# Mutations in a minibinder against a zinc finger DNA binding protein

The target was a zinc finger DNA binding protein from Obtectomera, possibly a single domain of it. Its site comprised a positively charged loop, neighbouring strands, and a helix bearing both nonpolar and basic side chains.

Target sequence: MDASMKFMNNQYEDLLKEHATSMEAVRELQKENFMIKSTMSSLKIRLEQLEQQTRSNNVEIQCLPEKKQENLFNIVSDLSKTVGCSLENRDILHCTRIAKLNPEKNRPRSIIVQLASPRIRDQFLASVINFNKANRENKLNTTHLGFTGPKTAIYVMEHLSPTYKSLHAAARLKAKELGYKFVWVRGGKIFLRKAEETEHIMVKNMDILNKLS

Starting minibinder, 67 residues: EFDFSKVKTPEEFENLFEKFKKAYGGDEDKAFYEFFKMAMKAFSASGDDDDIEDLYDWMYYFFQMFQ

Structure prediction before any mutation:
Amino acid sequence: MDASMKFMNNQYEDLLKEHATSMEAVRELQKENFMIKSTMSSLKIRLEQLEQQTRSNNVEIQCLPEKKQENLFNIVSDLSKTVGCSLENRDILHCTRIAKLNPEKNRPRSIIVQLASPRIRDQFLASVINFNKANRENKLNTTHLGFTGPKTAIYVMEHLSPTYKSLHAAARLKAKELGYKFVWVRGGKIFLRKAEETEHIMVKNMDILNKLS
Amino acid sequence: EFDFSKVKTPEEFENLFEKFKKAYGGDEDKAFYEFFKMAMKAFSASGDDDDIEDLYDWMYYFFQMFQ
């Protein structure tokens, strides 16, 4: 009996067992990795939806000139009266200018207005749209609020999160690329529809856009 | 030919698009696509996150007004 041969065979069998155990461990780690990635993707979508839902009461006002010692509540109240949607003090919960990384820009910082409900927000947005339709030659601008200096346009829009602003821009480009006829934003949600007779698609993330045909 | 570095307002951006549309001379939907692709590249290359967010806001306005 060759004891050296028997020893080497036992070492080989031990190595085979160790390899099989390692391969099973790799398979289990691969399963966990897949489940973790799936969970992270789901959580990211939910987080981005919640971030947008926290903005459901808000509007964003852009290009409204900054003044030292400005009173944002009075400015927003005057704007609401101008467009035919008189907001009471209790309807306007909070007004603030957004901080910018580069304050040297000559553009005014946007104003975020937190309103009491999404219904009041929608009424205010609709009033601005109707005012601009009724005044096509003189859309909402600085002279409507008694500002001196150059006449410049003022824009009022839904308050979208940075992620949803980027997602909306990507959706518009993708729709033009693939021939989708309809793109719209409603209640902070982004929708696509290819044609009148097709079902709409809610754009929850970039992955949905990348899978369109 | 189309310089986005001097565009500071939505009106200036719209004017630049109208110039591009006339020079493009083709399908208006494809002109939209090509123009906004160029704009996104130019504003992203600036390295200023405020610039790209401003572009997204202007796109929001334009698509609401132009369908």

Initially, binder helix 3 ran from the target loop (K100 to R107), across Y155 and M157, to the target helix (K165 to E177), which binder helix 2 also touched. All structures and binding effects were computed, not measured, and may be mistaken. Each step mutated the best design so far, called the reference.

## Step 1: V to D at position 7, E to H at position 34

This pair came out ahead in the prediction and became the reference. In a binder loop, V7 had made no lasting contact, whereas D7 formed a backbone hydrogen bond with target N106. Position 34, in helix 2, engaged the target neither before nor after. The new bond may have helped, but the mutations were not tested separately.

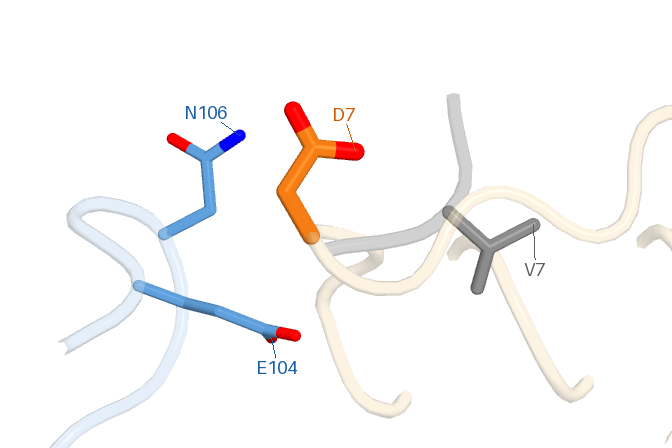
V to D at position 7 near target E104 and N106, with the old binder laid onto the new pose (old side chain gray, new orange, target residues blue). Throughout, dashed lines are the polar contacts of just the one model drawn; the text counts only contacts that most of the models share.

## Step 2: D to S at position 57

Predicted binding was far weaker. Binder D57, in helix 3, had formed salt bridges with target R107 and K165, despite lying near acidic E60. The serine variant could not be placed reliably, suggesting that the lost attraction outweighed any relief from repulsion.

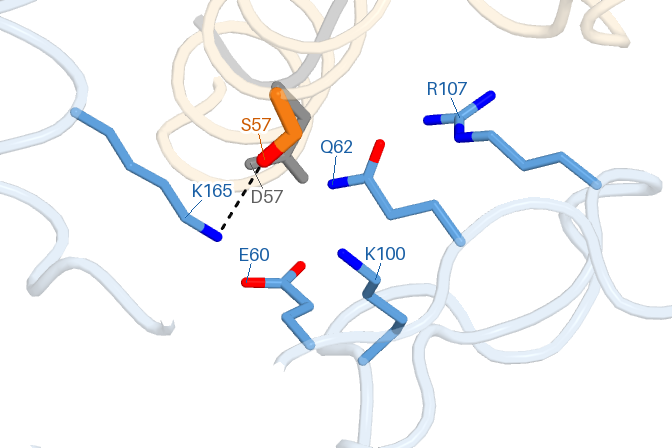
D to S at position 57, with target E60, Q62, K100, R107 and K165.

## Step 3: D to N at position 57, Y to L at position 60

The variant fell far behind in the prediction, with no dependable pose. Asparagine kept the size of binder D57 but not its charge. Binder Y60 had rested against target M157, E158, L160, K165 and H168 and hydrogen-bonded to the E158 backbone. Leucine lacks both its ring and its hydroxyl, so either mutation could have been costly.

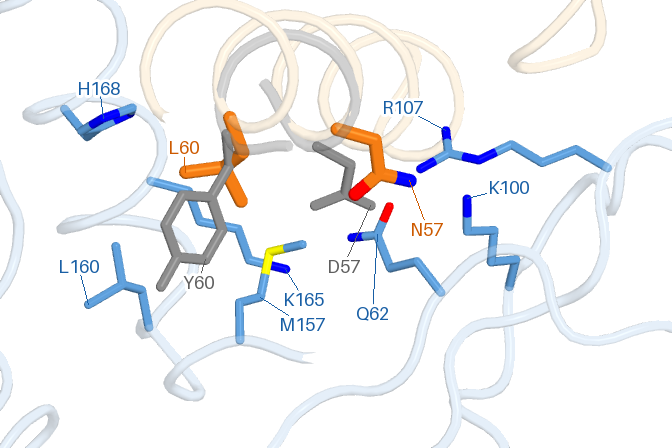
Y to L at position 60 and D to N at position 57, laid onto the earlier pose, near target R107, M157, L160, K165 and H168.

## Step 4: D to P at position 48, F to Y at position 63

Together these made predicted binding much weaker, and the binder's placement became uncertain. Its loop residue D48 had lacked a stable partner, while F63, in helix 3, had leaned on target R172. Proline may have strained the loop, or the added hydroxyl may have fitted poorly; the contacts did not settle the matter.

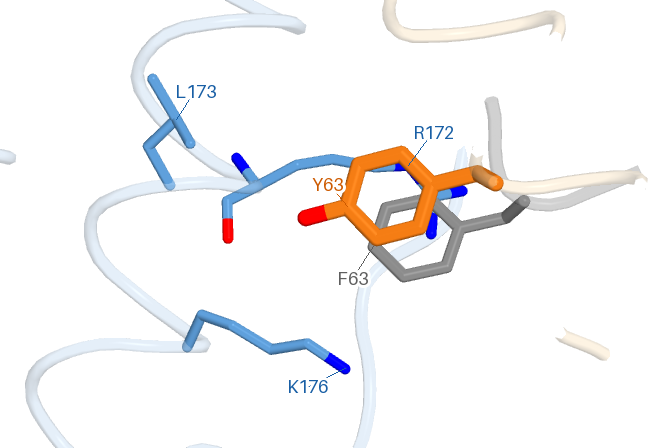
F to Y at position 63, with target R172, L173 and K176.

## Step 5: Y to W at position 33, Q to L at position 64

The prediction put this pair far behind and yielded no trustworthy complex. Binder Y33 had touched target L173 and E177, and binder Q64 had met target Y155 while hydrogen-bonding to the V156 backbone. The larger ring or the missing amide might have been responsible.

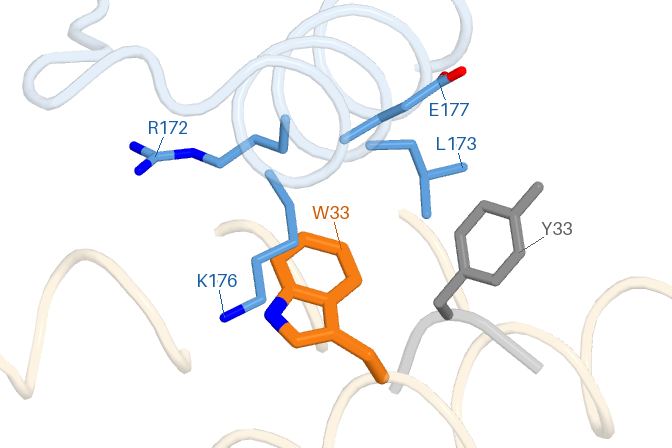
Y to W at position 33, with target R172, L173, K176 and E177.

## Step 6: W to D at position 58

This single mutation greatly weakened predicted binding. Binder W58, in helix 3, had lain against target R107. Although aspartate can pair with arginine, no reliable pose emerged, suggesting that a broad aromatic surface suited this position better than a charge.

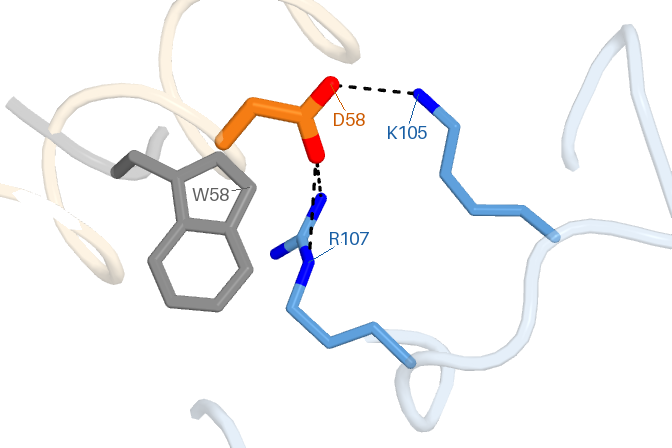
W to D at position 58, with target K105 and R107.

## Step 7: K to Q at position 8, Q to A at position 64

The design came out behind in the prediction. Binder loop position 8 only grazed target R107 in either form. At position 64, alanine lost the hydrogen bond to the target V156 backbone and merely brushed Y155 and M157, which may have contributed to the decline.

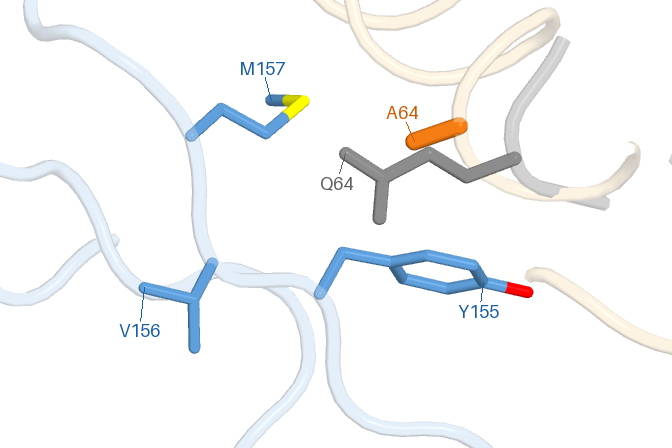
Q to A at position 64, with target Y155, V156 and M157.

## Step 8: E to Q at position 11, D to E at position 50

Predicted binding was stronger, and both mutations were carried forward. In helix 3, binder E50 preserved the hydrogen bonds to the backbone of target L101 and N102 and added packing against K100, plausibly through its longer reach. In helix 1, Q11 gave up a faint contact with target K151 and T152. Their individual contributions remained unknown.

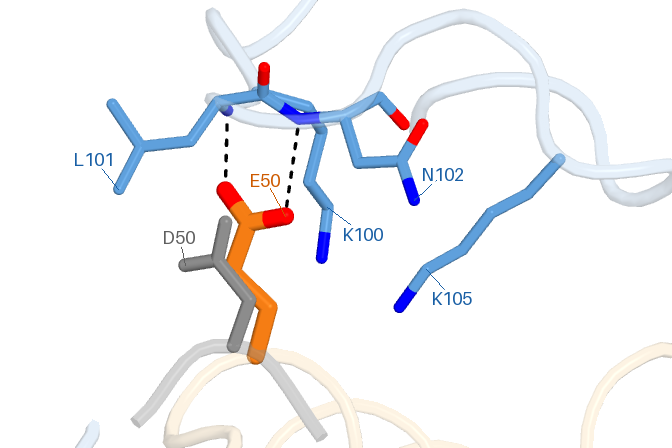
D to E at position 50, with target K100, L101, N102 and K105.

## Step 9: Y to H at position 56, F to L at position 63

This variant finished far behind the reference in the prediction and could not be positioned with confidence. Binder Y56 had covered target K165, S166 and A169, and binder F63 had met target R172. The smaller replacements may have covered this helix less well.

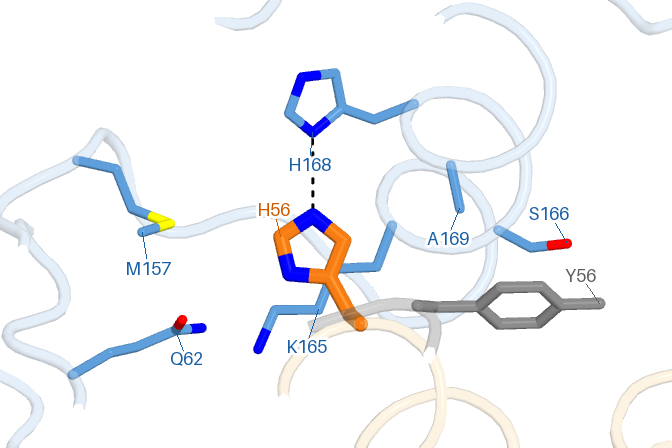
Y to H at position 56, with target K165, S166, H168 and A169.

## Step 10: Y to A at position 61, M to N at position 65

Much weaker predicted binding followed. In helix 3, binder A61 still touched target Y155 and M157 but no longer reached Q62 or C63. Binder N65 stayed against target Y155 and gained a backbone hydrogen bond to K139. The salt bridge from binder D57 to target R107 disappeared. Removing two large neighbouring side chains together may have cost too much nonpolar surface.

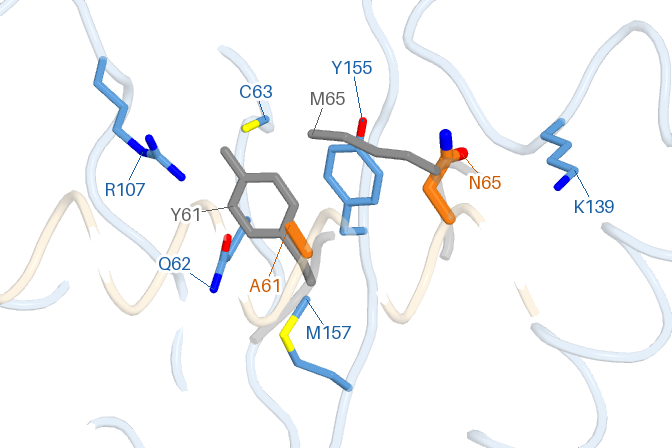
Y to A at position 61 and M to N at position 65, with target Q62, C63, R107, K139, Y155 and M157.

## Step 11: K to D at position 37, W to F at position 58

In the prediction, the pair came out behind. Binder K37, in helix 2, had packed against target L173, which the shorter aspartate hardly reached. Binder F58 did not maintain tryptophan's contact with target R107. New contacts from binder D7, K8 and E14 apparently did not compensate.

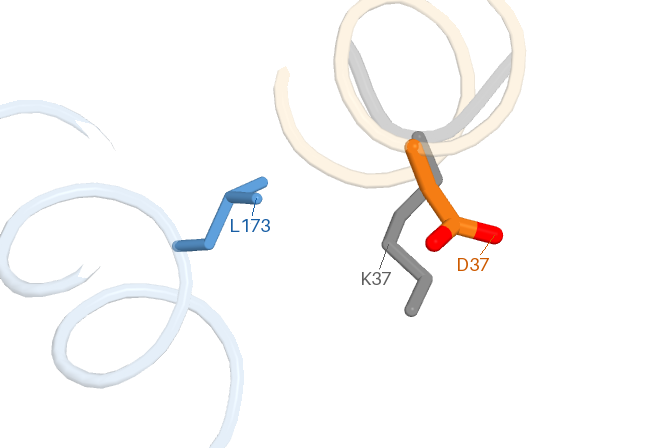
K to D at position 37, with target L173.

## Step 12: F to Y at position 32, D to L at position 54

Binding was predicted to be far weaker. Binder Y32, in helix 2, retained contact with target K176 but lost R172. In helix 3, L54 rested on target R107, giving up aspartate's salt bridge to K100 and backbone hydrogen bond to R107. A nonpolar residue probably suited this basic loop poorly, although its effect was not isolated.

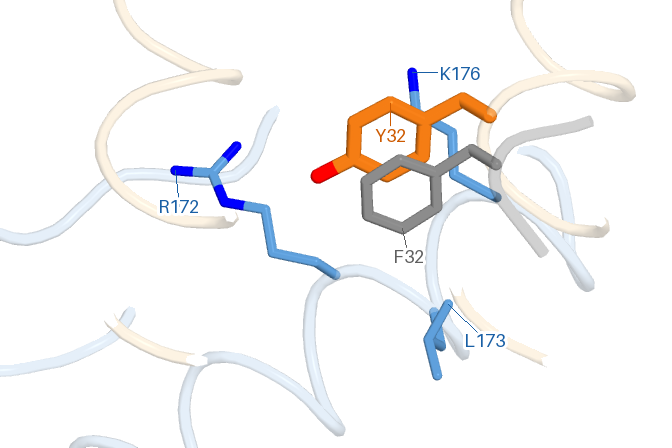
F to Y at position 32, with target R172, L173 and K176.

## Step 13: D to E at position 7, D to N at position 29

These mutations left the design far behind in the prediction. Binder E7 kept a hydrogen bond to the target N106 backbone and gained a salt bridge with R107. In helix 2, N29 offered target K176 a hydrogen bond in place of a salt bridge. The lost charge, or a shift caused by the longer glutamate, may have outweighed the gain.

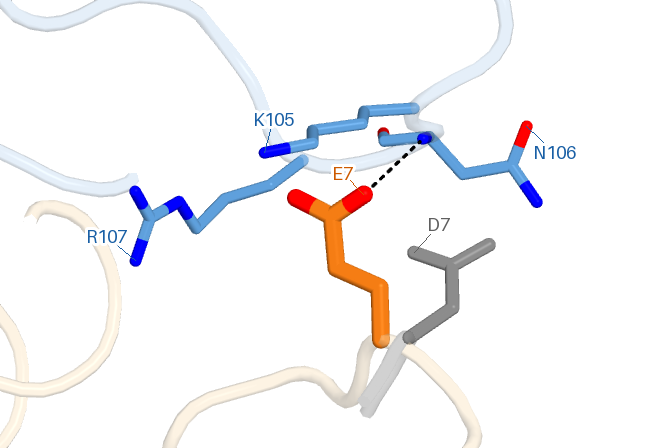
D to E at position 7, with target K105, N106 and R107.

## Step 14: F to D at position 63

Aspartate strengthened predicted binding and entered the reference. Where binder F63 had simply lain against target R172, D63 formed a salt bridge with it. Because this mutation stood alone, the gain belonged to it, most likely through charge pairing.

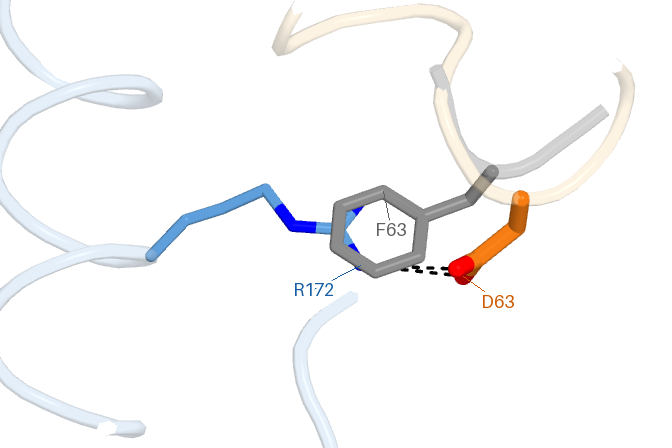
F to D at position 63, with target R172.

## Step 15: F to Y at position 43, Y to A at position 61

The pair came out ahead in the prediction and was retained. Binder position 43, in helix 2, had no persistent target contact in either form. A61 kept target Y155 but lost Q62, M157 and a hydrogen bond to R107, while binder D7 and P10 gained contacts with the target loop. The smaller residue may have let the binder settle differently. The same alanine had appeared in step 10, so that decline probably involved N65 or the different surrounding sequence.

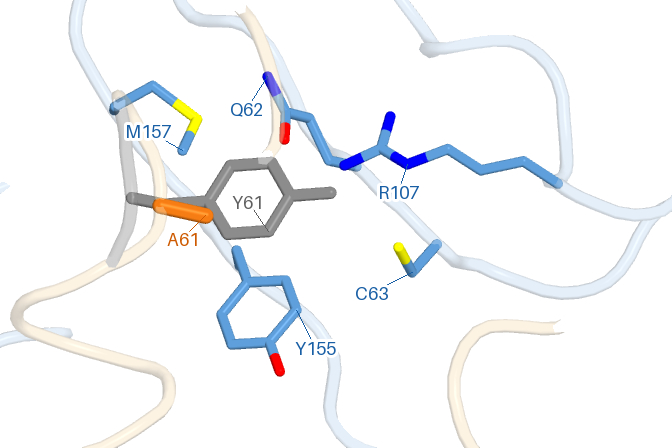
Y to A at position 61, with target Q62, C63, R107, Y155 and M157.

## Step 16: W to D at position 58, D to M at position 63

Predicted binding became far weaker. Binder W58 had spanned target C63, R107 and Y155, whereas D58 made only a salt bridge with R107. Binder M63 touched target R172 but could not pair with its charge. Steps 6 and 14 suggested that both mutations were unfavorable.

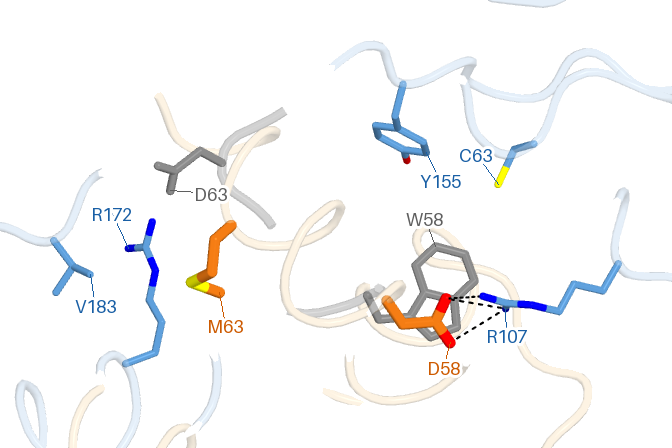
W to D at position 58 and D to M at position 63, with target C63, R107, Y155, R172 and V183.

## The final design and what the predictions favored

The best design arose in step 15 and carried the new residues D7, Q11, H34, Y43, E50, A61 and D63. Its predicted binding was far stronger than that of the start, and its interface was modelled with confidence.

Final sequence: EFDFSKDKTPQEFENLFEKFKKAYGGDEDKAFYHFFKMAMKAYSASGDDEDIEDLYDWMYAFDQMFQ

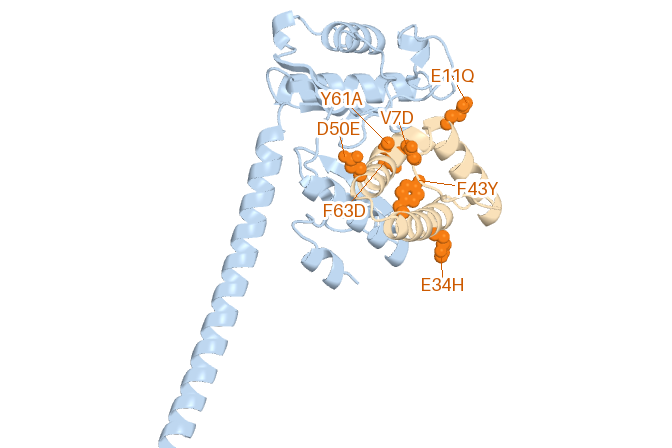
The final complex, with the target pale blue, the binder pale orange and side chains differing from the start as orange spheres.

The predictions favored acidic binder residues facing the target's basic ones. The clearest cases were D57, opposite target R107 and K165, and D63, opposite target R172. Paired mutations gave more tentative support to binder D7, E50 and D54 along the target loop, and to D29 beside target K176.

They also favored a large aromatic side chain at binder position 58. Less directly, they supported binder Y33, Y56 and Y60 along the target helix and adjacent strand, with Q64 and M65 near target Y155. Binder position 61 could be small, at least alongside Y43. The changes to avoid were neutralizing the salt-bridging acids, shrinking W58 even in exchange for a complementary charge, and trimming positions 61 and 65 together.